Client: What is the target?

Consultant: It is a chemotaxis protein from Betaproteobacteria, possibly just one domain of it. The site is mostly helical, including the stretches from threonine to glutamate and from glutamate to lysine in the latter half of the chain, with some loop residues alongside.

Client: The target sequence is: MSEPAWLSYAGAITGTIGAITGIAGATMGYISYRRSGQMKALDLRLELRKAVNELRTAVQNLPSLLERAKNSHTAVASAIGHLGSGALQQWLSECEADLSAAKTLEAEVPDPSANYEHLAHSELETKLVAVHSLQSKATRLSEKYHAALAADDKEREQIRADVRVRTQAKL

My starting nanobody is: DVQLVESGGGLVQPGGSLRLSCAASESSFSTLTMAWYRQGPGEQRELVAVIFSDGTTNYADSVKGRFTISRDNAKNMVYLLMSNLRPEDTAVYYCNRLFPGPWGQGTQVTVSS

Backbone model:
């Protein structure tokens, strides 16, 4: 391709304008980045504190939930004559492992007085992601044992319904 | 308290690699979320990488794709494999918990041409 002289000259002018625009854009980008980073750091500190508080609450609620689920499942097993079954023993063993996991999560929760004011923006982001990952683990346990309680409630209702049908059939 | 001993630092060329090690004295180490931090000259300490007890990981954006955190729970060890090192990775590296306890001495990493 041949290059006409005016295109070379226009290219030089465009390149100079681009370099000046690029420097100005980089400067404006840096200034905007600094202000956005300061505002984001404040927001992230509040978000991290909120996420840690939510995790603390979720973790504190797990032992009582697991105990409720253990008592409920044992009672259902007793009602259907499975109190000494291998299935119940496996369920109880899994529940004890999950309680141990909940205690591990509790040990990771920082003191309520923890101070995040001097943490850099990037550290706040990483810690927030990590706390959300811990919260995910707590939520999975919570959902598992709420579902277990709901399943036991349904089993108790089925037991009552079966008793009613049999009683009425004899009348 | 947990005693943490960092090692494996040194002088390395840009683009080079190092593997840092963290030995913990506490036998319950395998149940904790562990992390690597670093502190450059005149800078605040920053979180670099996190490894959860189940082996899942998170990284600061500045090191994602270049650093790999791992753990060996049988040996109570955490590792940081640093690849494609840059001069800005020059720092004292520390291991600790996600929400830190007392700091060890750290290990110096210097990336210089």
């Amino acid at each position: 391709m041949s290059e006409p002289a005016w295109l070379s000259y226009a290219g030089a002018i465009t390149g100079t304008i681009g370099a000046i625009t690029g420097i100005a854009g980089a400067t404006m980008g840096y200034i905007s980045y600094r202000r956005s980073g300061q505002m984001k750091a404040l927001d992230l500190r509040l978000e991290l504190r909120k996420a840690v508080n939510e995790l603390r609450t979720a973790v504190q609620n797990l032992p009582s939930l697991l105990e409720r689920a253990k008592n409920s499942h044992t009672a259902v097993a007793s009602a259907i004559g499975h109190l000494g079954s291998g299935a119940l023993q496996q369920w109880l063993s899994e529940c004890e492992a999950d309680l141990s996991a909940a205690k591990t999560l509790e040990a990771e929760v920082p003191d309520p007085s923890a101070n995040y004011e001097h943490l850099a923006h990037s550290e706040l982001e990483t810690k927030l992601v990590a706390v959300h990952s811990l919260q995910s683990k707590a939520t999975r346990l919570s959902e598992k044992y709420h579902a277990a309680l709901a399943a036991d409630d349904k089993e108790r209702e089925q037991i009552r319904a079966d008793v009613r049908v049999r009683t009425q059939a004899k009348l | 308290d947990v005693q943490l001993v960092e090692s494996g630092g040194g002088l390395v060329q840009p683009g080079g690699s190092l593997r840092l090690s963290c030995a913990a004295s506490e036998s319950s180490f395998s149940t904790l979320t562990m992390a690597w931090y670093r502190q450059g000259p005149g800078e605040q300490r920053e979180l670099v990488a996190v490894i959860f007890s189940d082996g899942t990981t998170n990284y600061a954006d500045s090191v994602k794709g270049r650093f790999t955190i791992s753990r060996d729970n049988a040996k109570n060890m955490v590792y940081l494999l640093m690849s494609n090192l840059r001069p800005e990775d020059t720092a004292v590296y520390y291991c600790n918990r996600l929400f830190p306890g007392p700091w060890g001495q750290g290990t110096q990493v210097t990336v210089s041409s």

How does it sit?

Consultant: All structures and binding effects here are model predictions, not experimental findings. Numbering runs sequentially along each chain, without an antibody scheme.

In the binder's CDR1, Thr31 rests on the target's Thr104 and Thr33 hydrogen-bonds to its Glu108. Framework Leu47 lies against the target's Glu123, Thr126 and Lys127. In CDR2, Phe52 covers the target's Ala130 and Ser133, and Asp54 forms a salt bridge with its Lys137. In CDR3, Leu98 meets the target's Lys127 and Ala130, while Phe99 sits among its Pro110, Tyr116, Lys127 and Val131. The starting design is the current lead, and each candidate is built on and compared with the lead of the moment.

Client: What about methionine in place of Thr33 and threonine in place of Phe99?

Consultant: That is a poorer predicted binder, with no reliable placement on the target. Methionine lacks a hydroxyl to offer the target's Glu108, and threonine is too small to replace a ring lying against its Pro110 and Tyr116. Either loss could be responsible.

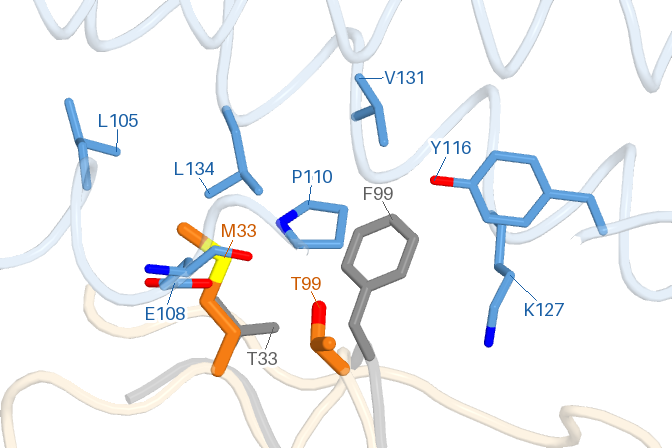
Threonine in place of Phe99 and methionine in place of Thr33, overlaid on the earlier pose near the target's Glu108, Pro110 and Tyr116, with old side chains gray, new ones orange and target residues blue. Each close-up shows one of several predicted models, with close polar atoms joined by dashes; the text follows the consensus of the predictions, so the two can differ.

Client: Leucine in place of Tyr59, with glutamine in place of Leu98?

Consultant: This candidate is a much poorer predicted binder, and its pose is uncertain. In CDR2, Tyr59 only grazes the target's Thr126, whereas Leu98 packs on its Ala130 and makes a backbone hydrogen bond to its Lys127. A polar amide may suit that spot badly, though the changes are not separated.

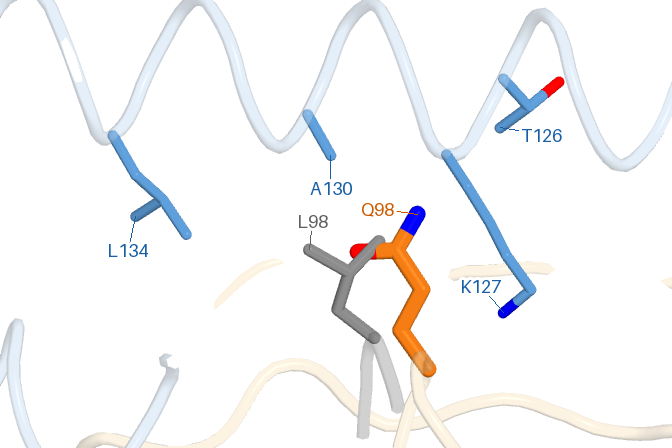
Glutamine in place of Leu98, near the target's Thr126, Lys127, Ala130 and Leu134.

Client: Suppose I put leucine in place of Phe52, valine in place of Leu98 and lysine in place of Phe99.

Consultant: You get a much poorer predicted binder with no dependable pose. Phe52 and Leu98, both on the target's Ala130, give way to smaller residues, and lysine brings a positive charge to where Phe99 meets the target's Lys127. Repulsion is plausible, but no one change can be blamed.

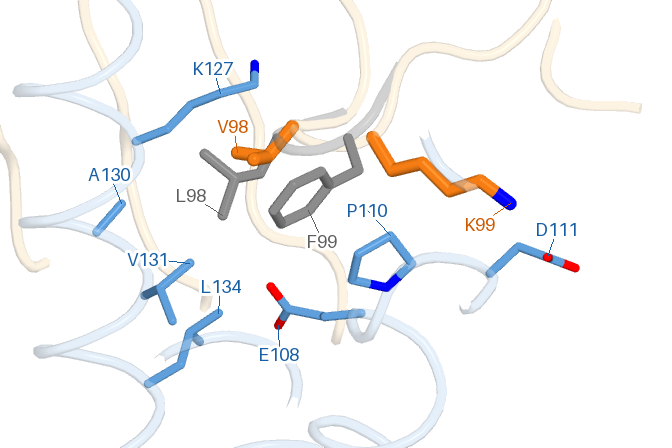
Lysine in place of Phe99 and valine in place of Leu98, overlaid on the earlier pose near the target's Pro110, Lys127, Ala130 and Val131.

Client: And isoleucine in place of Phe99, alone?

Consultant: It is a poorer predicted binder that finds no clear position. Isoleucine is still hydrophobic, so greasiness alone seems insufficient. The broad, flat ring probably spans the target's Pro110, Tyr116 and Val131 in a way a branched chain cannot.

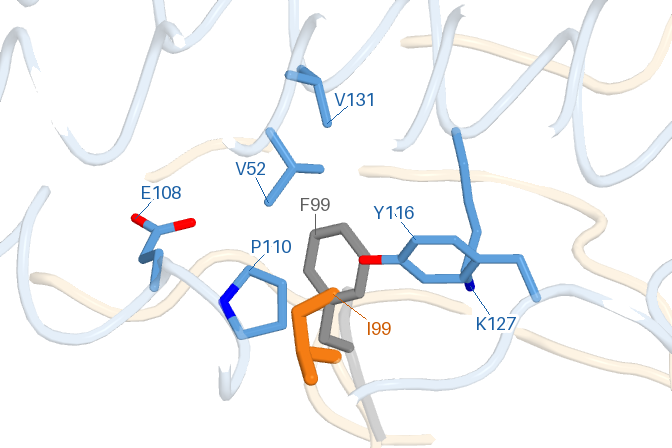
Isoleucine in place of Phe99, overlaid on the earlier pose among the target's Pro110, Tyr116, Lys127 and Val131.

Client: How does asparagine in place of Leu98 fare?

Consultant: That single change makes a much poorer predicted binder, without a trustworthy pose. The backbone could in principle still bond to the target's Lys127, which points to the side chain. The methyl group of the target's Ala130 offers nothing to an amide that would have to shed water to lie there.

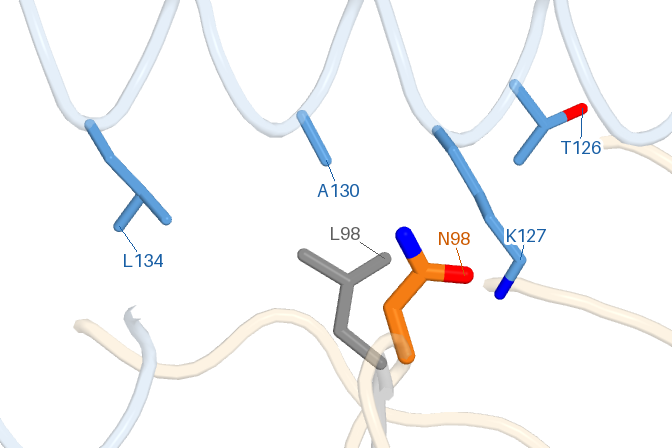
Asparagine in place of Leu98, beside the target's Lys127, Ala130 and Leu134.

Client: What of threonine in place of Leu32, isoleucine in place of Thr33 and aspartate in place of Arg97?

Consultant: Together they give a much poorer predicted binder, and the docking is unresolved. Leu32 and Arg97 only brush the target's Glu108 and Ala107, respectively. Isoleucine removes the hydroxyl of Thr33, and aspartate reverses a charge near that acidic part of the target. Either might hurt, as might altered loop shapes.

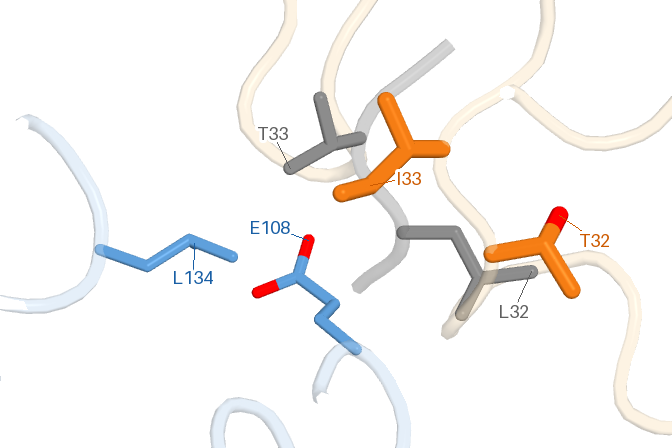
Isoleucine in place of Thr33 and threonine in place of Leu32, near the target's Glu108 and Leu134.

Client: Alanine in place of Leu32, plus asparagine in place of Phe99?

Consultant: The result is a much poorer predicted binder with no settled pose. Leu32 has little contact to lose, so suspicion falls on trading the ring against the target's Pro110 and Tyr116 for a small polar group, though this pair cannot prove it.

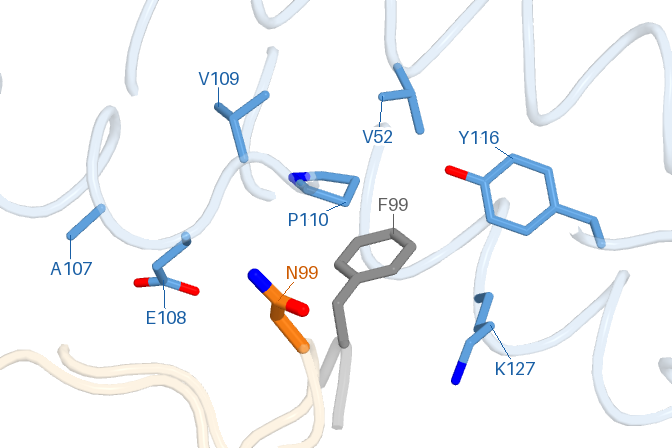
Asparagine in place of Phe99, overlaid on the earlier pose near the target's Pro110, Tyr116 and Lys127.

Client: Consider tyrosine in place of Asp54 and leucine in place of Phe99.

Consultant: That too is a much poorer predicted binder, and it cannot be placed with confidence. Tyrosine has no charge to pair with the target's Lys137, and leucine, like isoleucine, lacks the flat face of Phe99. Both may contribute.

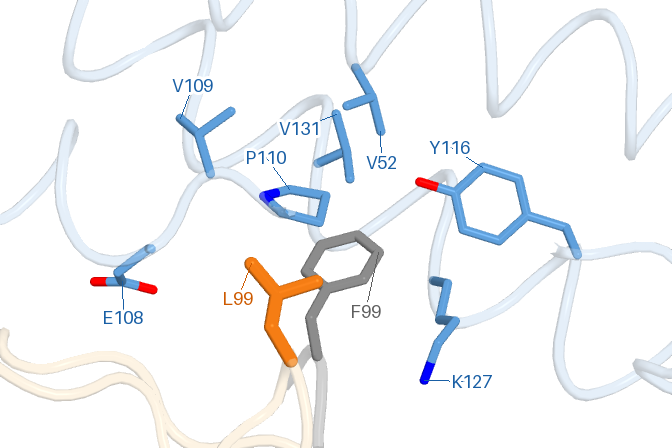
Leucine in place of Phe99, overlaid on the earlier pose among the target's Pro110, Tyr116 and Val131.

Client: What does glutamate in place of Asp54 do?

Consultant: It is about an equally good predicted binder, so the current lead stays. The charge is preserved, but the salt bridge to the target's Lys137 fades to a glancing touch. That suggests the exact geometry of this pair matters little.

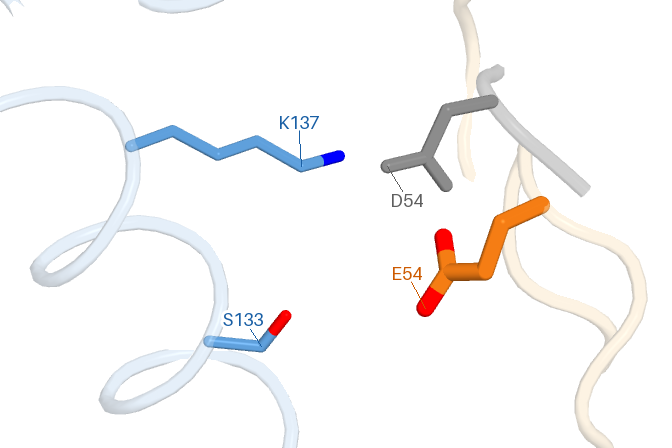
Glutamate in place of Asp54, near the target's Ser133 and Lys137.

Client: Glutamate in place of Phe52, with isoleucine in place of Leu98?

Consultant: This is neither a better nor a poorer predicted binder to speak of, and is not carried forward. Glu52 trades the ring's packing for a hydrogen bond to the target's Ser133. Ile98 keeps the backbone bond to the target's Lys127 and packs on both that residue and Ala130, while the binder's Thr31 loses its contact with Thr104. Gains and losses may cancel, but position 52 apparently can do without a ring.

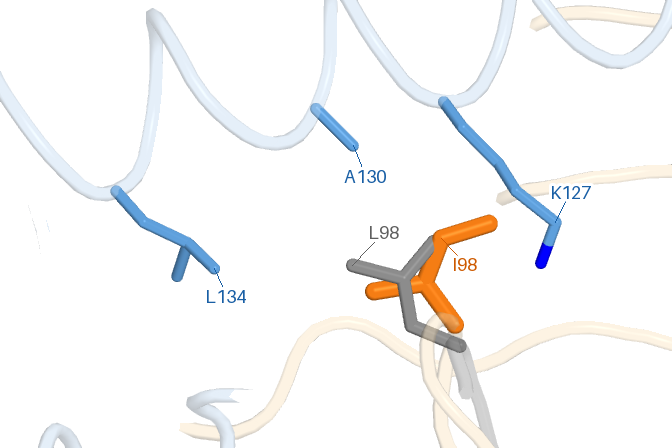
Isoleucine in place of Leu98, beside the target's Lys127, Ala130 and Leu134.

Client: How about tyrosine in place of Asp54 together with asparagine in place of Phe99?

Consultant: It is a poorer predicted binder, and it docks differently. Tyr54 now lies against the target's Lys40, His121 and Glu125, hydrogen-bonding to the last, while Asn99 rests on its His132. These contacts belong to another pose and do not seem to make up for the original salt bridge and ring packing.

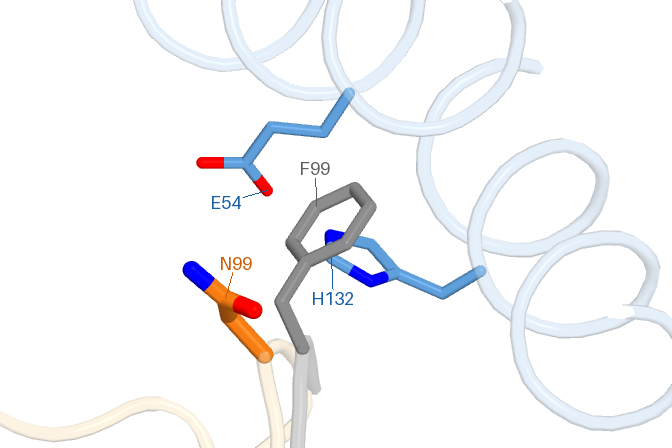
Asparagine in place of Phe99, with the old binder overlaid on the new pose, near the target's Glu54 and His132.

Client: And asparagine in place of Phe99 by itself?

Consultant: Alone, it yields a much poorer predicted binder with no convincing pose. Losing the ring for an amide is therefore enough to do the damage, presumably because the largely nonpolar patch at the target's Pro110, Tyr116 and Val131 goes unfilled.

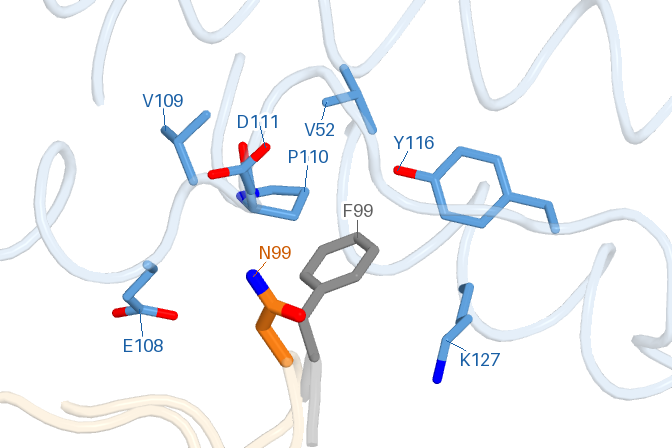
Asparagine in place of Phe99, overlaid on the earlier pose beside the target's Pro110, Tyr116 and Lys127.

Client: What about serine in place of Thr31 and isoleucine in place of Asn58?

Consultant: That candidate is a better predicted binder and becomes the current lead. Ser31 still rests on the target's Thr104. In CDR2, Asn58 hardly reaches the target's Val129, but Ile58 packs on both Val129 and Ala130. The binder's Phe99 also gains contact with the target's Val52. Covering nonpolar helix surface with isoleucine is the likely benefit, although it is not tested alone.

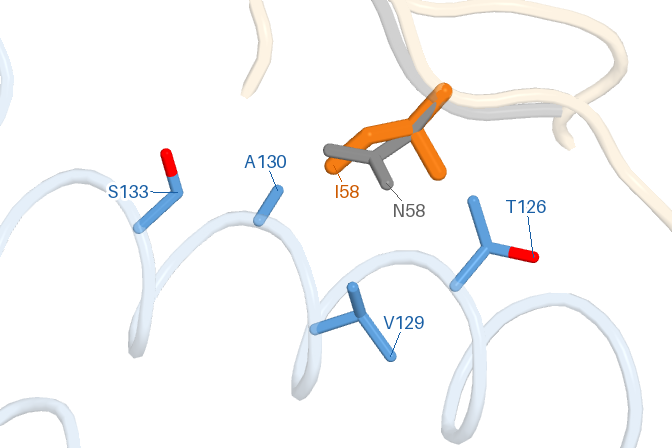
Isoleucine in place of Asn58, near the target's Thr126, Val129, Ala130 and Ser133.

Client: Phenylalanine in place of Leu98, and leucine in place of Pro100?

Consultant: They make a much poorer predicted binder, with a shifted pose. Phe98 keeps the backbone bond and packs on the target's Thr126, Lys127 and Ala130, while Leu100, like the proline, makes only faint contact. The binder's Leu32 and Phe99 gain contacts, but its Phe52 leaves the target's Ser133 and Leu134, and its Ile58 leaves Val129. Extra bulk may lever CDR2 away, or CDR3 may miss the stiffness of proline.

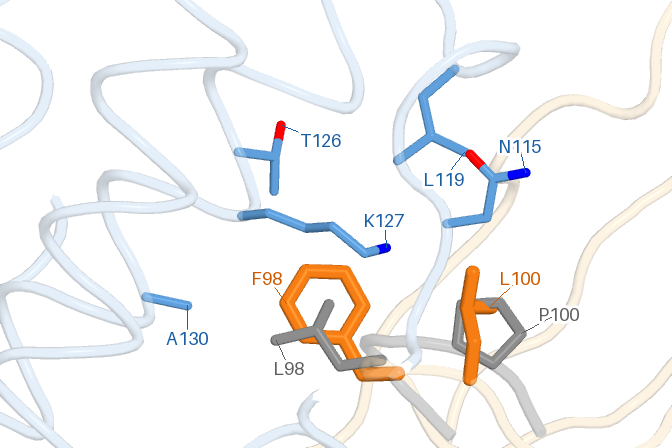
Phenylalanine in place of Leu98 and leucine in place of Pro100, with the old binder overlaid on the new pose, near the target's Leu119, Thr126, Lys127 and Ala130.

Client: Glycine in place of Ser31, with arginine in place of Asp54?

Consultant: The pair is a much poorer predicted binder. Gly31 merely skims the target's Thr104 and Glu108. Asp54 touches the target's Lys137 only lightly in the current lead, but Arg54 has no stable contact at all. Like charges may repel there, and glycine may loosen CDR1.

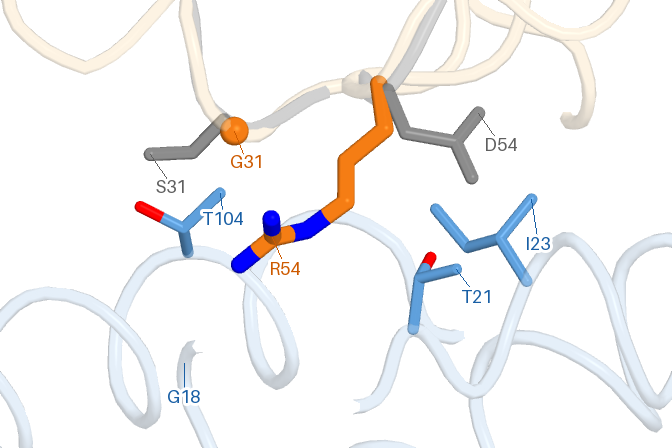
Glycine in place of Ser31 and arginine in place of Asp54, with the old binder overlaid on the new pose, near the target's Gly18, Thr21, Ile23 and Thr104.

Client: What happens with leucine in place of Phe52 alone?

Consultant: It is a better predicted binder and takes over as the current lead, keeping Ser31 and Ile58. Phe52 lies across the target's Ala130, Ser133 and Leu134, whereas Leu52 packs only on Leu134. The binder's Leu98 gains packing on the target's Lys127. A smaller residue may let the neighbours settle, but the contacts do not fully explain the gain.

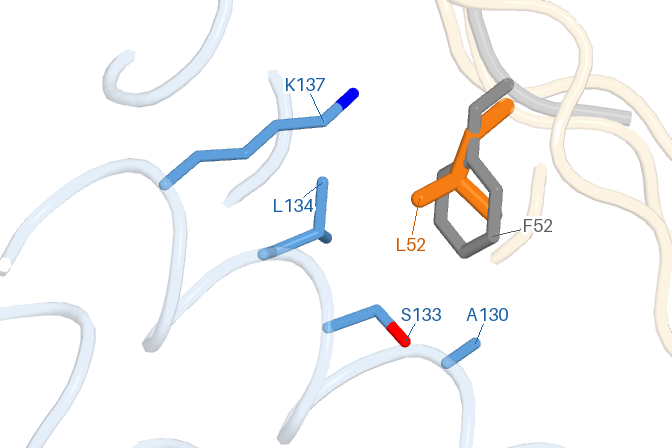
Leucine in place of Phe52, near the target's Ala130, Ser133, Leu134 and Lys137.

Client: Tyrosine in place of Thr33?

Consultant: That gives a much poorer predicted binder whose pose is in doubt. Thr33 hydrogen-bonds to the target's Glu108 through both backbone and side chain. Tyrosine carries its hydroxyl much farther out, on a bulky ring, so it probably cannot reproduce that close fit.

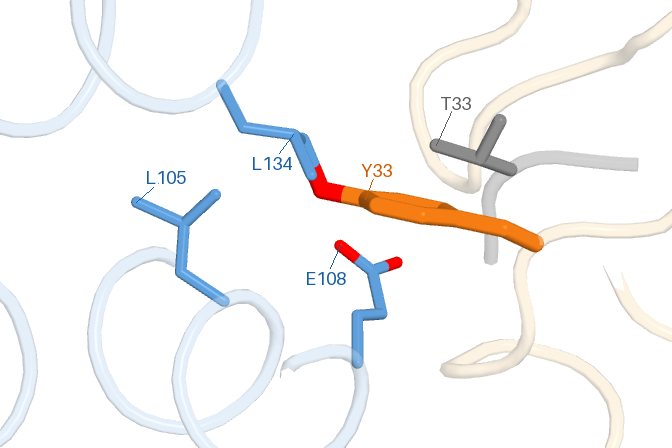
Tyrosine in place of Thr33, near the target's Leu105, Glu108 and Leu134.

Client: And alanine in place of Ser31, methionine in place of Leu52 and leucine in place of Ile58?

Consultant: This combination is a better predicted binder and becomes the current lead. Ala31 stays on the target's Thr104, and Leu58 covers its Thr126, Val129 and Ala130 as isoleucine does. Flexible Met52 extends from the target's Leu134 to Ala130 and Ser133. The binder's Leu32 gains packing on the target's Ala107, and its Asp61 no longer sits near the like-charged Glu125. The credit cannot be divided among the changes.

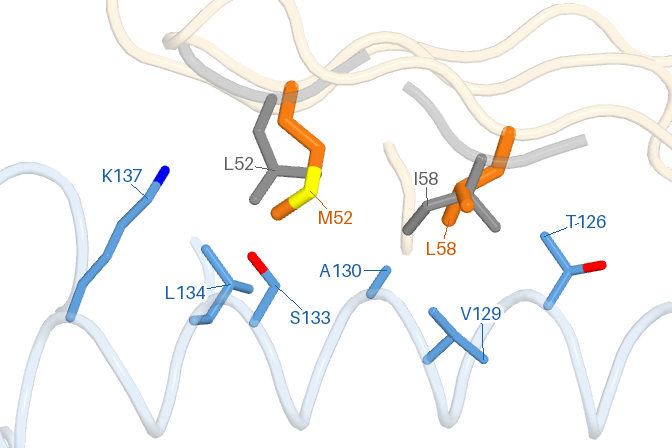
Leucine in place of Ile58 and methionine in place of Leu52, along the target's Thr126, Val129, Ala130, Ser133 and Leu134.

Client: Which design is best overall?

Consultant: That last one, carrying Ala31, Met52 and Leu58. It is a much better predicted binder than the start, with a confidently modelled interface.

Its sequence is: DVQLVESGGGLVQPGGSLRLSCAASESSFSALTMAWYRQGPGEQRELVAVIMSDGTTLYADSVKGRFTISRDNAKNMVYLLMSNLRPEDTAVYYCNRLFPGPWGQGTQVTVSS

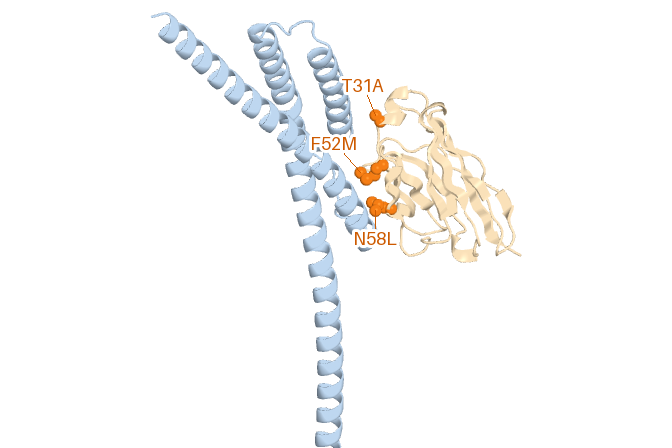
The final complex, with the target pale blue, the binder pale orange and side chains that differ from the start as orange spheres.

Client: So what does this target want from a binder?

Consultant: The predictions favor phenylalanine at binder position 99, against the target's Val52, Pro110, Tyr116 and Val131. They favor threonine at 33 for the target's Glu108, and a medium aliphatic residue at 98 for its Lys127 and Ala130. Along the target's helix from Thr126 to Leu134, they favor leucine or isoleucine at 58 and methionine or leucine at 52.

A small side chain at 31 and an acid at 54, facing the target's Lys137, complete the loop contacts. In the framework, Tyr37 hydrogen-bonds to the target's Lys127 and the Leu47 backbone to its Glu123, though neither is varied.

The predictions argue against replacing the ring at 99, a polar amide at 98, or bulk at 33. On evidence from paired changes only, they also discourage phenylalanine at 98, leucine at 100, glycine at 31, and arginine or tyrosine at 54.